The target was a YbjN domain-containing protein from Tessaracoccus.

Target sequence: MASWDELKAFVHREWNATDLDDNNLQLVFELPSLRSQAVVVEHASNEEADWVKFKSAIGQLSEIDLWTAAEALSRKVVGGIIVEEGYVVVVSAMPLANVDRTDIIETMFRITSIADELENQFLGTDSI

Starting binder: DEYDVGFASEAKSSDFDYLLDFLKNLVKENFGLDVSEKDIEDLVEEVVENGYDFAMREFDVEKDGKTYTVMIALMRLSSPDKYSAYVEVEQ

Computed backbone of the complex, before any changes:
Amino acid sequence: MASWDELKAFVHREWNATDLDDNNLQLVFELPSLRSQAVVVEHASNEEADWVKFKSAIGQLSEIDLWTAAEALSRKVVGGIIVEEGYVVVVSAMPLANVDRTDIIETMFRITSIADELENQFLGTDSI
Amino acid sequence: DEYDVGFASEAKSSDFDYLLDFLKNLVKENFGLDVSEKDIEDLVEEVVENGYDFAMREFDVEKDGKTYTVMIALMRLSSPDKYSAYVEVEQ
């Protein structure tokens, strides 16, 4: 992809995405666990860099054992964990100039599967 | 050496048997591993017949005295009868 506009067009063509604003797309996946998994695709640009981030929240910081989540992610090839607005969020980022369609597809799979896997690990612990 | 390789591919059919064969061939052609239909039937059912947008399965496959962990995921795309598949293998 040469631009954010081209990436947005591709994502809208392949998935049912919603524009949250000019720089943020949301995809929502319905899962067999009867939960939905949201993925946000963010255009993260500044004076020196032009990046795309894939983000998926796995739960609130008050409900998630951050140590356990970080340890589980350490066994994955790609991904990071951040805390954003009180949520634990799995993130993968790449330079927009180097991104092709295969990279987007594979990253979409990886972020969704990691987030779902981690969320499943925490569902049985704090529902009451 | 360690390796963690993933391949994505698109299927243009909602036929159950076609998708089973598509997933089996994706693993065989890219990794040389044979996946049983029993390991992936429920994955295909969940996305194609039950209407979920994403599902995945992870299981071990033995070959030549080595154990491989195979993850297969399937996503429903916005177009009818279109699906994206992803396979990742680690040893």
């Amino acid at each position: 992809m040469a631009s954010w506009d081209e990436l947005k067009a591709f994502v809208h063509r392949e998935w049912n995405a919603t524009d949250l604003d000019d720089n943020n797309l949301q995809l929502v996946f319905e899962l067999p666990s009867l939960r939905s998994q949201a993925v946000v695709v963010e255009h993260a640009s500044n004076e020196e860099a032009d990046w795309v981030k894939f983000k998926s929240a796995i739960g609130q910081l008050s409900e998630i054992d951050l140590w356990t989540a970080a340890e589980a992610l350490s066994r994955k090839v790609v991904g990071g964990i951040i805390v954003e607005e009180g949520y634990v969020v799995v993130v993968s980022a790449m330079p927009l100039a180097n991104v092709d369609r295969t990279d987007i597809i594979e990253t979409m799979f990886r972020i969704t599967s990691i987030a779902d896997e981690l969320e499943n690990q925490f569902l049985g612990t704090d529902s009451i | 050496d360690e390796y963690d390789v993933g391949f994505a591919s698109e299927a243009k059919s909602s036929d159950f048997d076609y998708l089973l064969d598509f997933l089996k061939n994706l693993v065989k052609e890219n990794f040389g591993l044979d996946v049983s239909e029993k390991d992936i039937e429920d994955l295909v059912e969940e996305v194609v017949e039950n209407g979920y947008d994403f599902a995945m399965r992870e299981f071990d496959v033995e070959k030549d005295g080595k154990t491989y962990t195979v993850m297969i995921a399937l996503m429903r795309l916005s177009s009818p009868d279109k699906y994206s598949a992803y396979v990742e293998v680690e040893q």

Every structure and every effect on binding described here came from computer prediction, and none from a laboratory test.

## Round 1: positions 71 and 74

The binder with M71F+L74N was predicted to underperform its parent, the starting design, by a wide margin. On the binder's third strand, Met71 had only grazed target Ser113, and Leu74 target Phe109. The variant had no reliable docked structure. Losing such faint contacts hardly explained that, so the bulky ring or the polar asparagine may have disturbed the binder's own sheet.

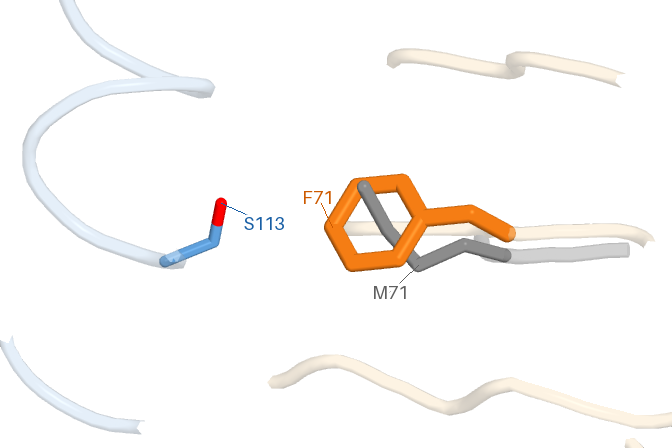
M71F near target Ser113, with the old side chain gray, the new one orange and target residues blue. The close-ups each come from a single predicted structure, whose polar contacts are dashed; some don't hold up in repeat predictions, and the text doesn't count them.

## Round 2: positions 73, 85 and 88

Put simply, A73L+A85L+E88D made the modeled binder stick far less tightly. Binder Ala73 had rested against target Phe109, Ala85 had brushed it, and Glu88 had formed a salt bridge with target Arg110. No convincing complex emerged. The leucines may have crowded the sheet, or the shorter aspartate may have fallen short of the arginine.

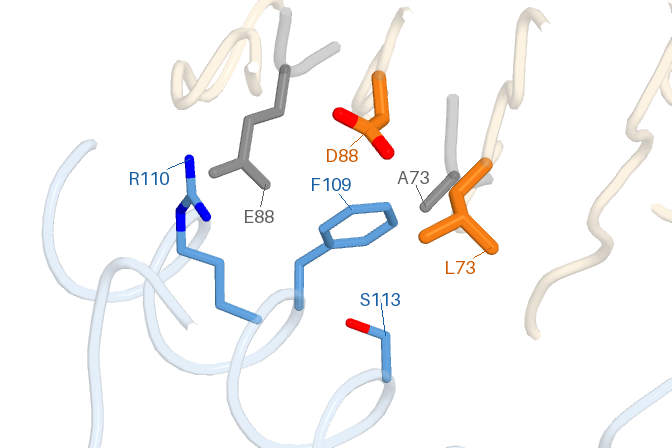
A73L and E88D with target Phe109, Arg110 and Ser113.

## Round 3: positions 52 and 77

With Y52F+L77M built in, the target was predicted to find the binder a tighter partner. Without its hydroxyl, binder loop residue 52 kept its packing on target Glu30, Leu31 and Pro32 and added Leu34, plausibly a better match for this largely nonpolar patch. In another binder loop, Met77 lay against target Glu14 and Trp15, as leucine had. Neither edit was tested alone, and both entered the new parent.

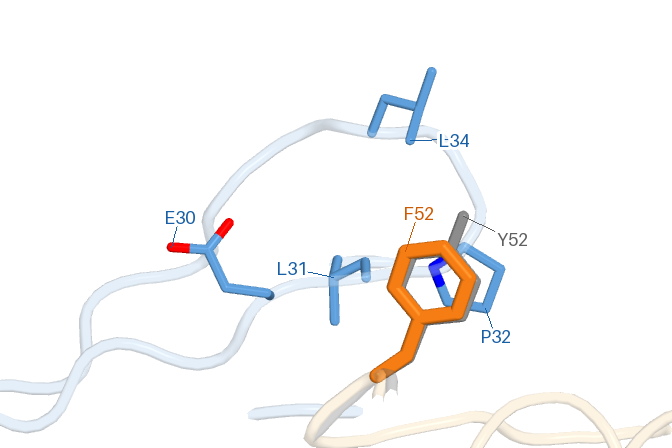
Y52F with target Glu30, Leu31, Pro32 and Leu34.

## Round 4: position 78

The S78K variant probably bound more strongly, according to the prediction. Like the serine, binder Lys78 made a backbone-to-backbone hydrogen bond with target Glu14 and packed on Trp15. It traded the other hydrogen bonds, to the backbone of target Arg13 and Glu14, for one to that of His12, and added packing on Glu14 and Asn16. A long chain with a positive tip seemed to suit this helix end, where backbone carbonyls tend to lie exposed. S78K was carried forward.

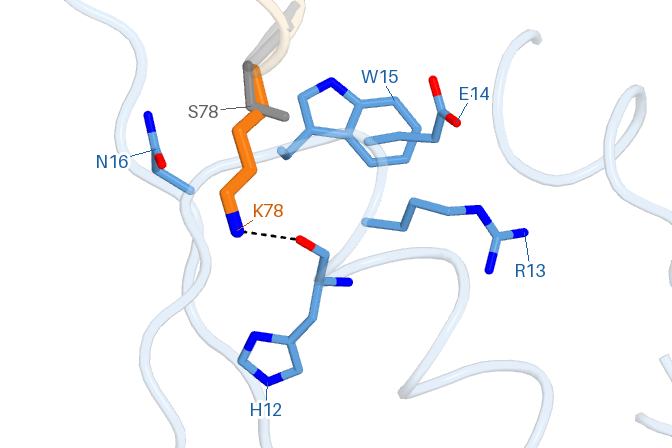
S78K beside target His12 through Asn16.

## Round 5: positions 75, 78 and 86

Modeling suggested that M75R+K78A+Y86W greatly loosened binding. The variant found no dependable position on the target. Binder Met75 had nestled among target Trp15, Phe29, Met108 and Phe109, a greasy site where a charge would likely be costly. But alanine also removed the reach of binder Lys78, and tryptophan replaced Tyr86, which had packed on target Glu106 and Phe109 and hydrogen-bonded to Arg110. Any of the three could have contributed.

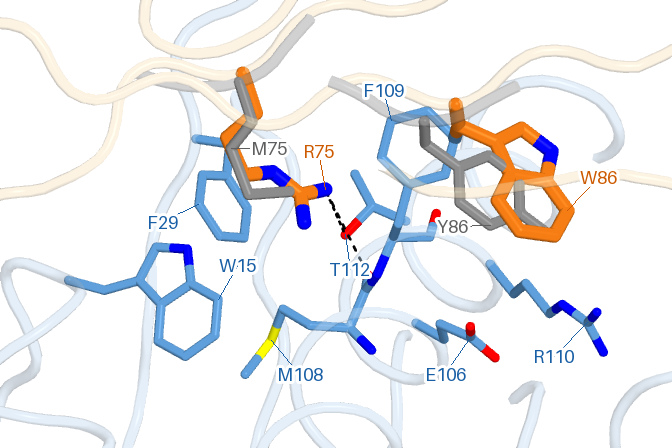
M75R and Y86W with target residues including Trp15, Phe29, Phe109 and Arg110.

## Round 6: positions 3 and 7

Next came Y3I+F7H, and the predicted call was little change in binding. Binder Ile3 leaned on target Val77 as tyrosine had, and His7 skimmed target Glu106 as phenylalanine had. These peripheral positions appeared tolerant, and the parent stayed.

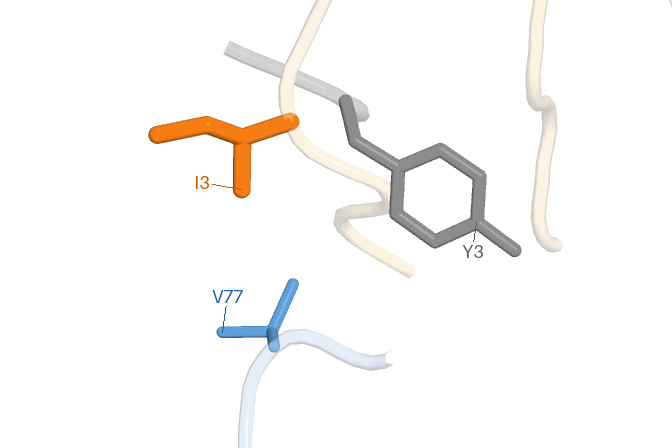
Y3I beside target Val77.

## Round 7: position 82

The binder with K82R roughly matched the parent in predicted binding. Either positive side chain in this loop formed a salt bridge with target Glu14. Elsewhere, binder Val5 gained packing on target Val77, while binder Met77 lost its packing on target Glu14. Lysine was retained.

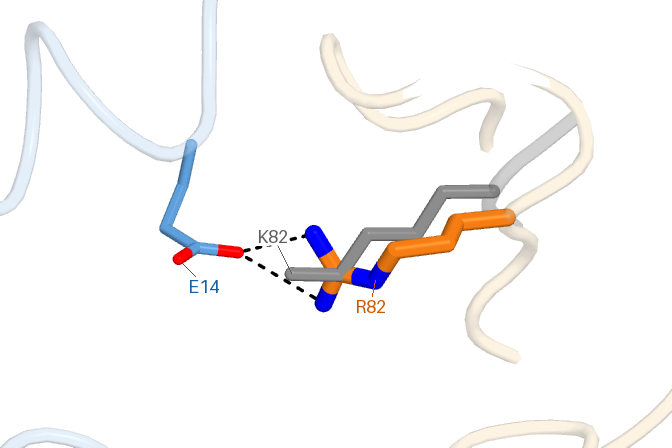
K82R beside target Glu14.

## Round 8: positions 52 and 56

In short, F52Y+M56R left the modeled binder sticking about as before. Restoring binder Tyr52 gave up target Leu34. On the second strand, binder Arg56 kept methionine's packing on target Ser113 and Glu117 and added a salt bridge with Asp116. A gain may have offset a loss, or both may have been minor. Neither edit was kept.

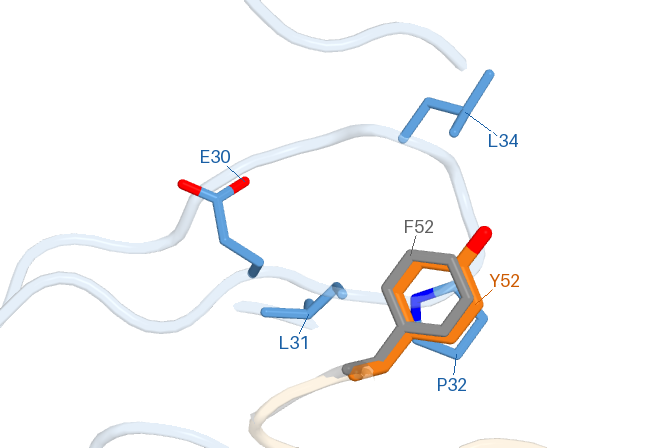
F52Y with target Glu30, Leu31, Pro32 and Leu34.

## Round 9: positions 52 and 75

Given F52S+M75E, the binder was expected to be a much looser partner. It could not be placed on the target with confidence. Serine removed the ring that had covered target Glu30, Leu31, Pro32 and Leu34, while glutamate brought a charge to the nonpolar site of binder Met75. Both charges had now accompanied large predicted losses at position 75, though never as lone edits.

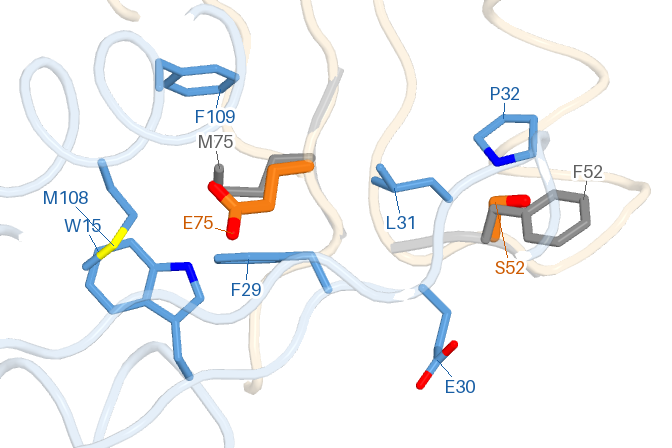
F52S and M75E, overlaid on the parent's pose, with target residues including Trp15, Phe29, Pro32 and Phe109.

## Round 10: positions 6 and 78

The G6W+K78W variant was computed to bind far less strongly. Binder Gly6 had lightly touched target Glu106 and Arg110, but Trp6 found no lasting contact, and nearby Ala8 lost its backbone hydrogen bond to target Glu106. Binder Trp78 kept the backbone pairing with target Glu14 and the packing on Trp15 and Asn16, but lost the His12 bond and the Glu14 packing. Either bulky ring could have been responsible.

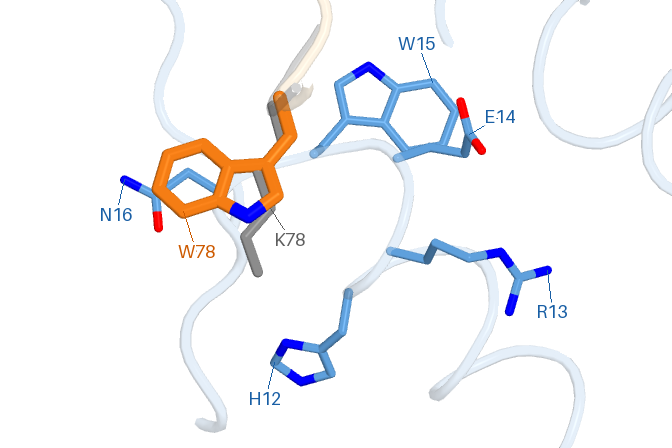
K78W beside target His12 through Asn16.

## Round 11: position 4

The modeled complex suggested that D4N did not appreciably change binding. Binder Asp4, in the N-terminal loop, had no persistent partner in the parent. Asparagine hydrogen-bonded to the backbone of target Arg75, but such a peripheral bond may gain little over one to water. The edit was dropped.

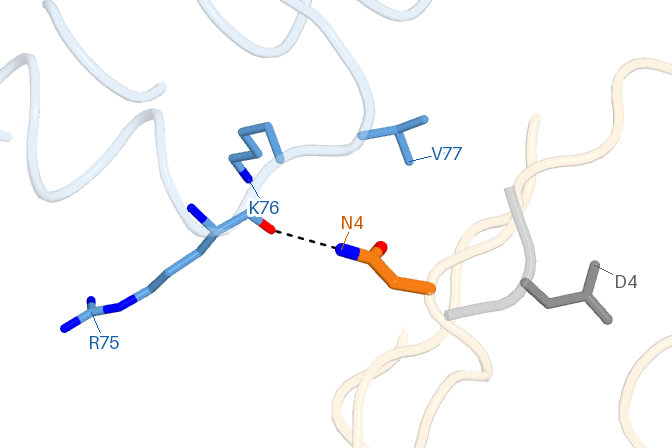
D4N near target Arg75, Lys76 and Val77.

## Round 12: positions 4 and 84

For D4N+S84A, the prediction was essentially no effect on binding. This time binder Asn4 merely skirted target Arg75, Lys76 and Val77. On the fourth strand, binder Ala84 packed on target Phe109 as serine had. Binder Glu10 gained a salt bridge with target Arg101 and packing on Ile105, but binder Lys82 came near that same arginine, a potential repulsion. The parent stood.

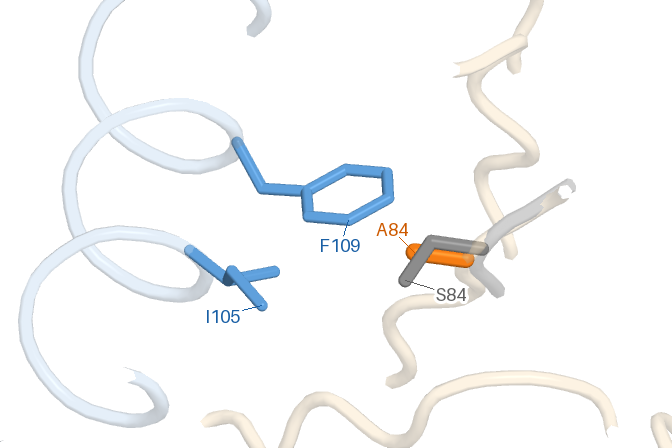
S84A with target Ile105 and Phe109.

## Round 13: position 84

The binder with S84A alone was predicted to be about level with the parent. Alanine again sat on target Phe109, so the serine hydroxyl appeared dispensable. Binder Glu10 again reached target Arg101 and Ile105, and binder Asp4 paired backbones with target Arg75. These additions brought no evident benefit, and serine stayed.

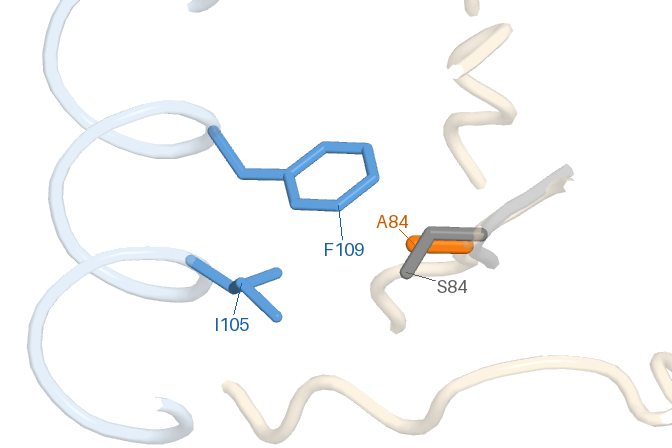
S84A on its own, with target Ile105 and Phe109.

## Round 14: position 54

Simply put, F54A made the binder cling far less tightly in the model. From the second strand, binder Phe54 had reached target Phe29, Leu31, Phe109, Thr112 and Ser113, bridging a strand and a helix. Alanine only brushed target Glu30, Leu31 and Pro32. Binder Ala8 also lost its hydrogen bond to target Glu106, and Met56 its packing on target Glu117. A salt bridge gained between binder Glu88 and target Arg110 did not compensate. This lone edit pointed to the ring as an anchor.

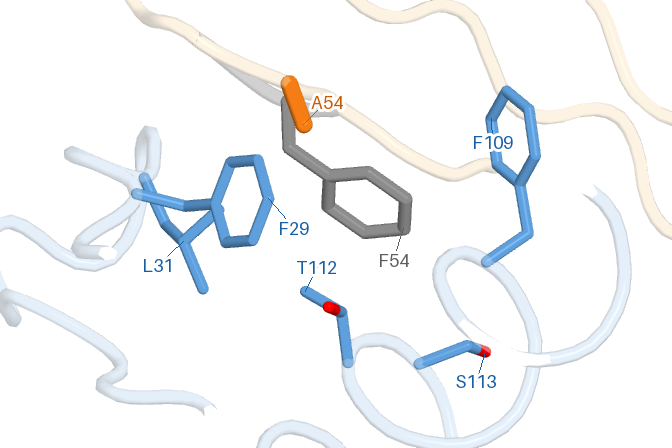
F54A with target Phe29, Leu31, Phe109, Thr112 and Ser113.

## Round 15: positions 4, 37 and 74

With D4E+E37D+L74M engineered in, the target was expected to find the binder a tighter partner. Binder Glu4, one carbon longer than aspartate, made a salt bridge with target Lys76. Binder residue 37, in the second helix, stayed clear of the target, and Met74 grazed target Phe109 as leucine had. The bridge was the visible change, but effects within the binder could also have mattered. All three edits joined the parent.

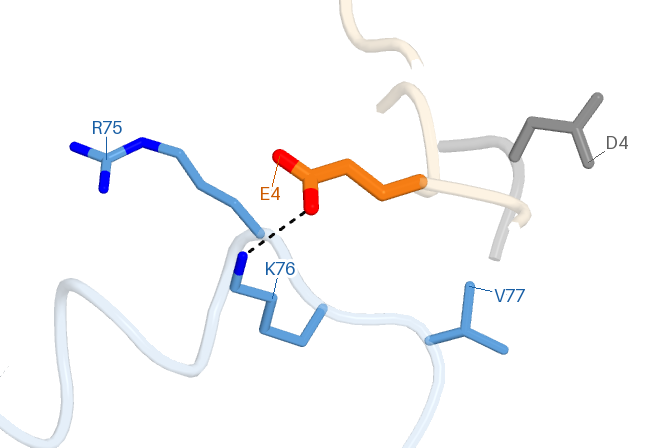
D4E near target Arg75, Lys76 and Val77, with the old binder superimposed on the new pose.

## Round 16: position 4

The E4K variant was predicted to bind about as strongly as the parent. Binder Lys4 swapped the salt bridge with target Lys76 for one with Glu106. Binder Val5 gained packing on target Val78 and Arg110, while binder Tyr86 lost its hydrogen bond to that arginine. The loop seemed able to find a partner for either charge, so the Lys76 bridge was not essential. Glutamate remained.

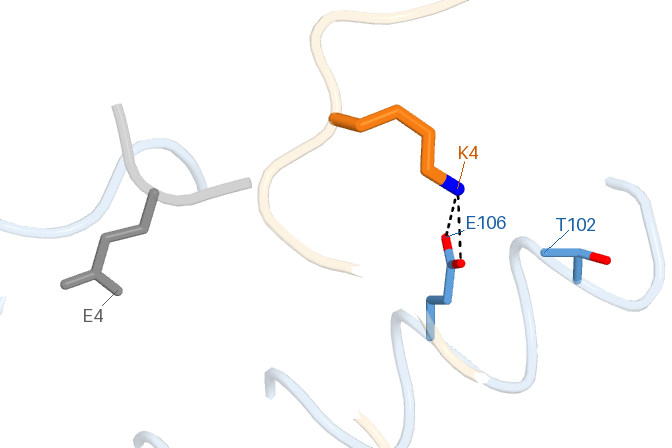
E4K near target Thr102 and Glu106, with the old binder superimposed on the new pose.

## Round 17: positions 56, 77 and 78

The model indicated that M56Q+M77E+K78F loosened binding sharply. Binder Gln56 hydrogen-bonded to target Ser113 and Asp116 but lost packing on Asp116 and Glu117. Binder Glu77 gave up packing on target Glu14 and Trp15 and put a like charge near Glu14, while binder Phe78 lost the bond to target His12. Binder Ala8 also came off target Glu106 and Phe109, and binder Glu88 parted from target Lys76. Repulsion was a plausible contributor, but no edit was isolated, and none was kept.

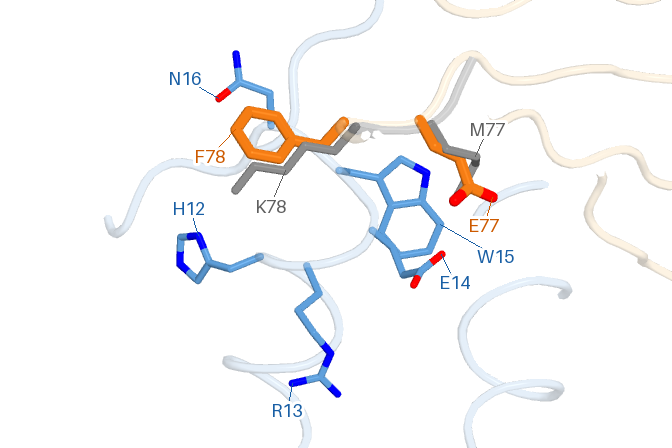
K78F and M77E beside target His12 through Asn16.

## What the predictions favored

The best design came from round 15. It carried D4E+E37D+Y52F+L74M+L77M+S78K and was predicted to bind far better than the starting binder, with a confidently modeled interface.

Final binder: DEYEVGFASEAKSSDFDYLLDFLKNLVKENFGLDVSDKDIEDLVEEVVENGFDFAMREFDVEKDGKTYTVMIAMMRMKSPDKYSAYVEVEQ

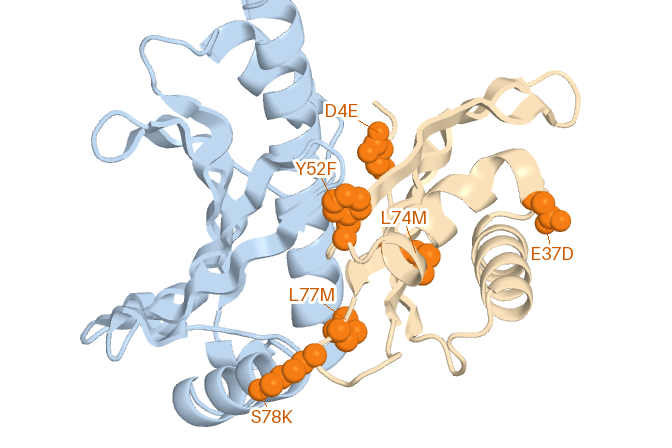
The final complex, with the target pale blue, the binder pale orange and side chains that differ from the start as orange spheres.

The predictions favored a nonpolar sheet face over target Trp15, Phe29, Leu31, Met108 and Phe109. Binder Phe54 was the clearest anchor, joined by Met75, with small residues at 73 and 84 and Tyr86 against target Phe109. Beside them, the best design had an aromatic ring at binder position 52 over target Pro32, and binder Asp53 paired backbones with target Glu30.

Around target His12 to Asn16, the models favored lysine at binder position 78, the only edit to improve predicted binding on its own, alongside a nonpolar residue at 77 and either positive residue at 82. Binder positions 3, 4 and 7 allowed more freedom, and extra polar contacts at the rim often changed little.

The clearest thing to avoid was shrinking binder Phe54 to alanine. On evidence from combined edits only, the predictions also disfavored a charge at binder position 75, an acid at 77, serine at 52, bulky rings at 6 or 78, and larger side chains at 71, 73 or 85.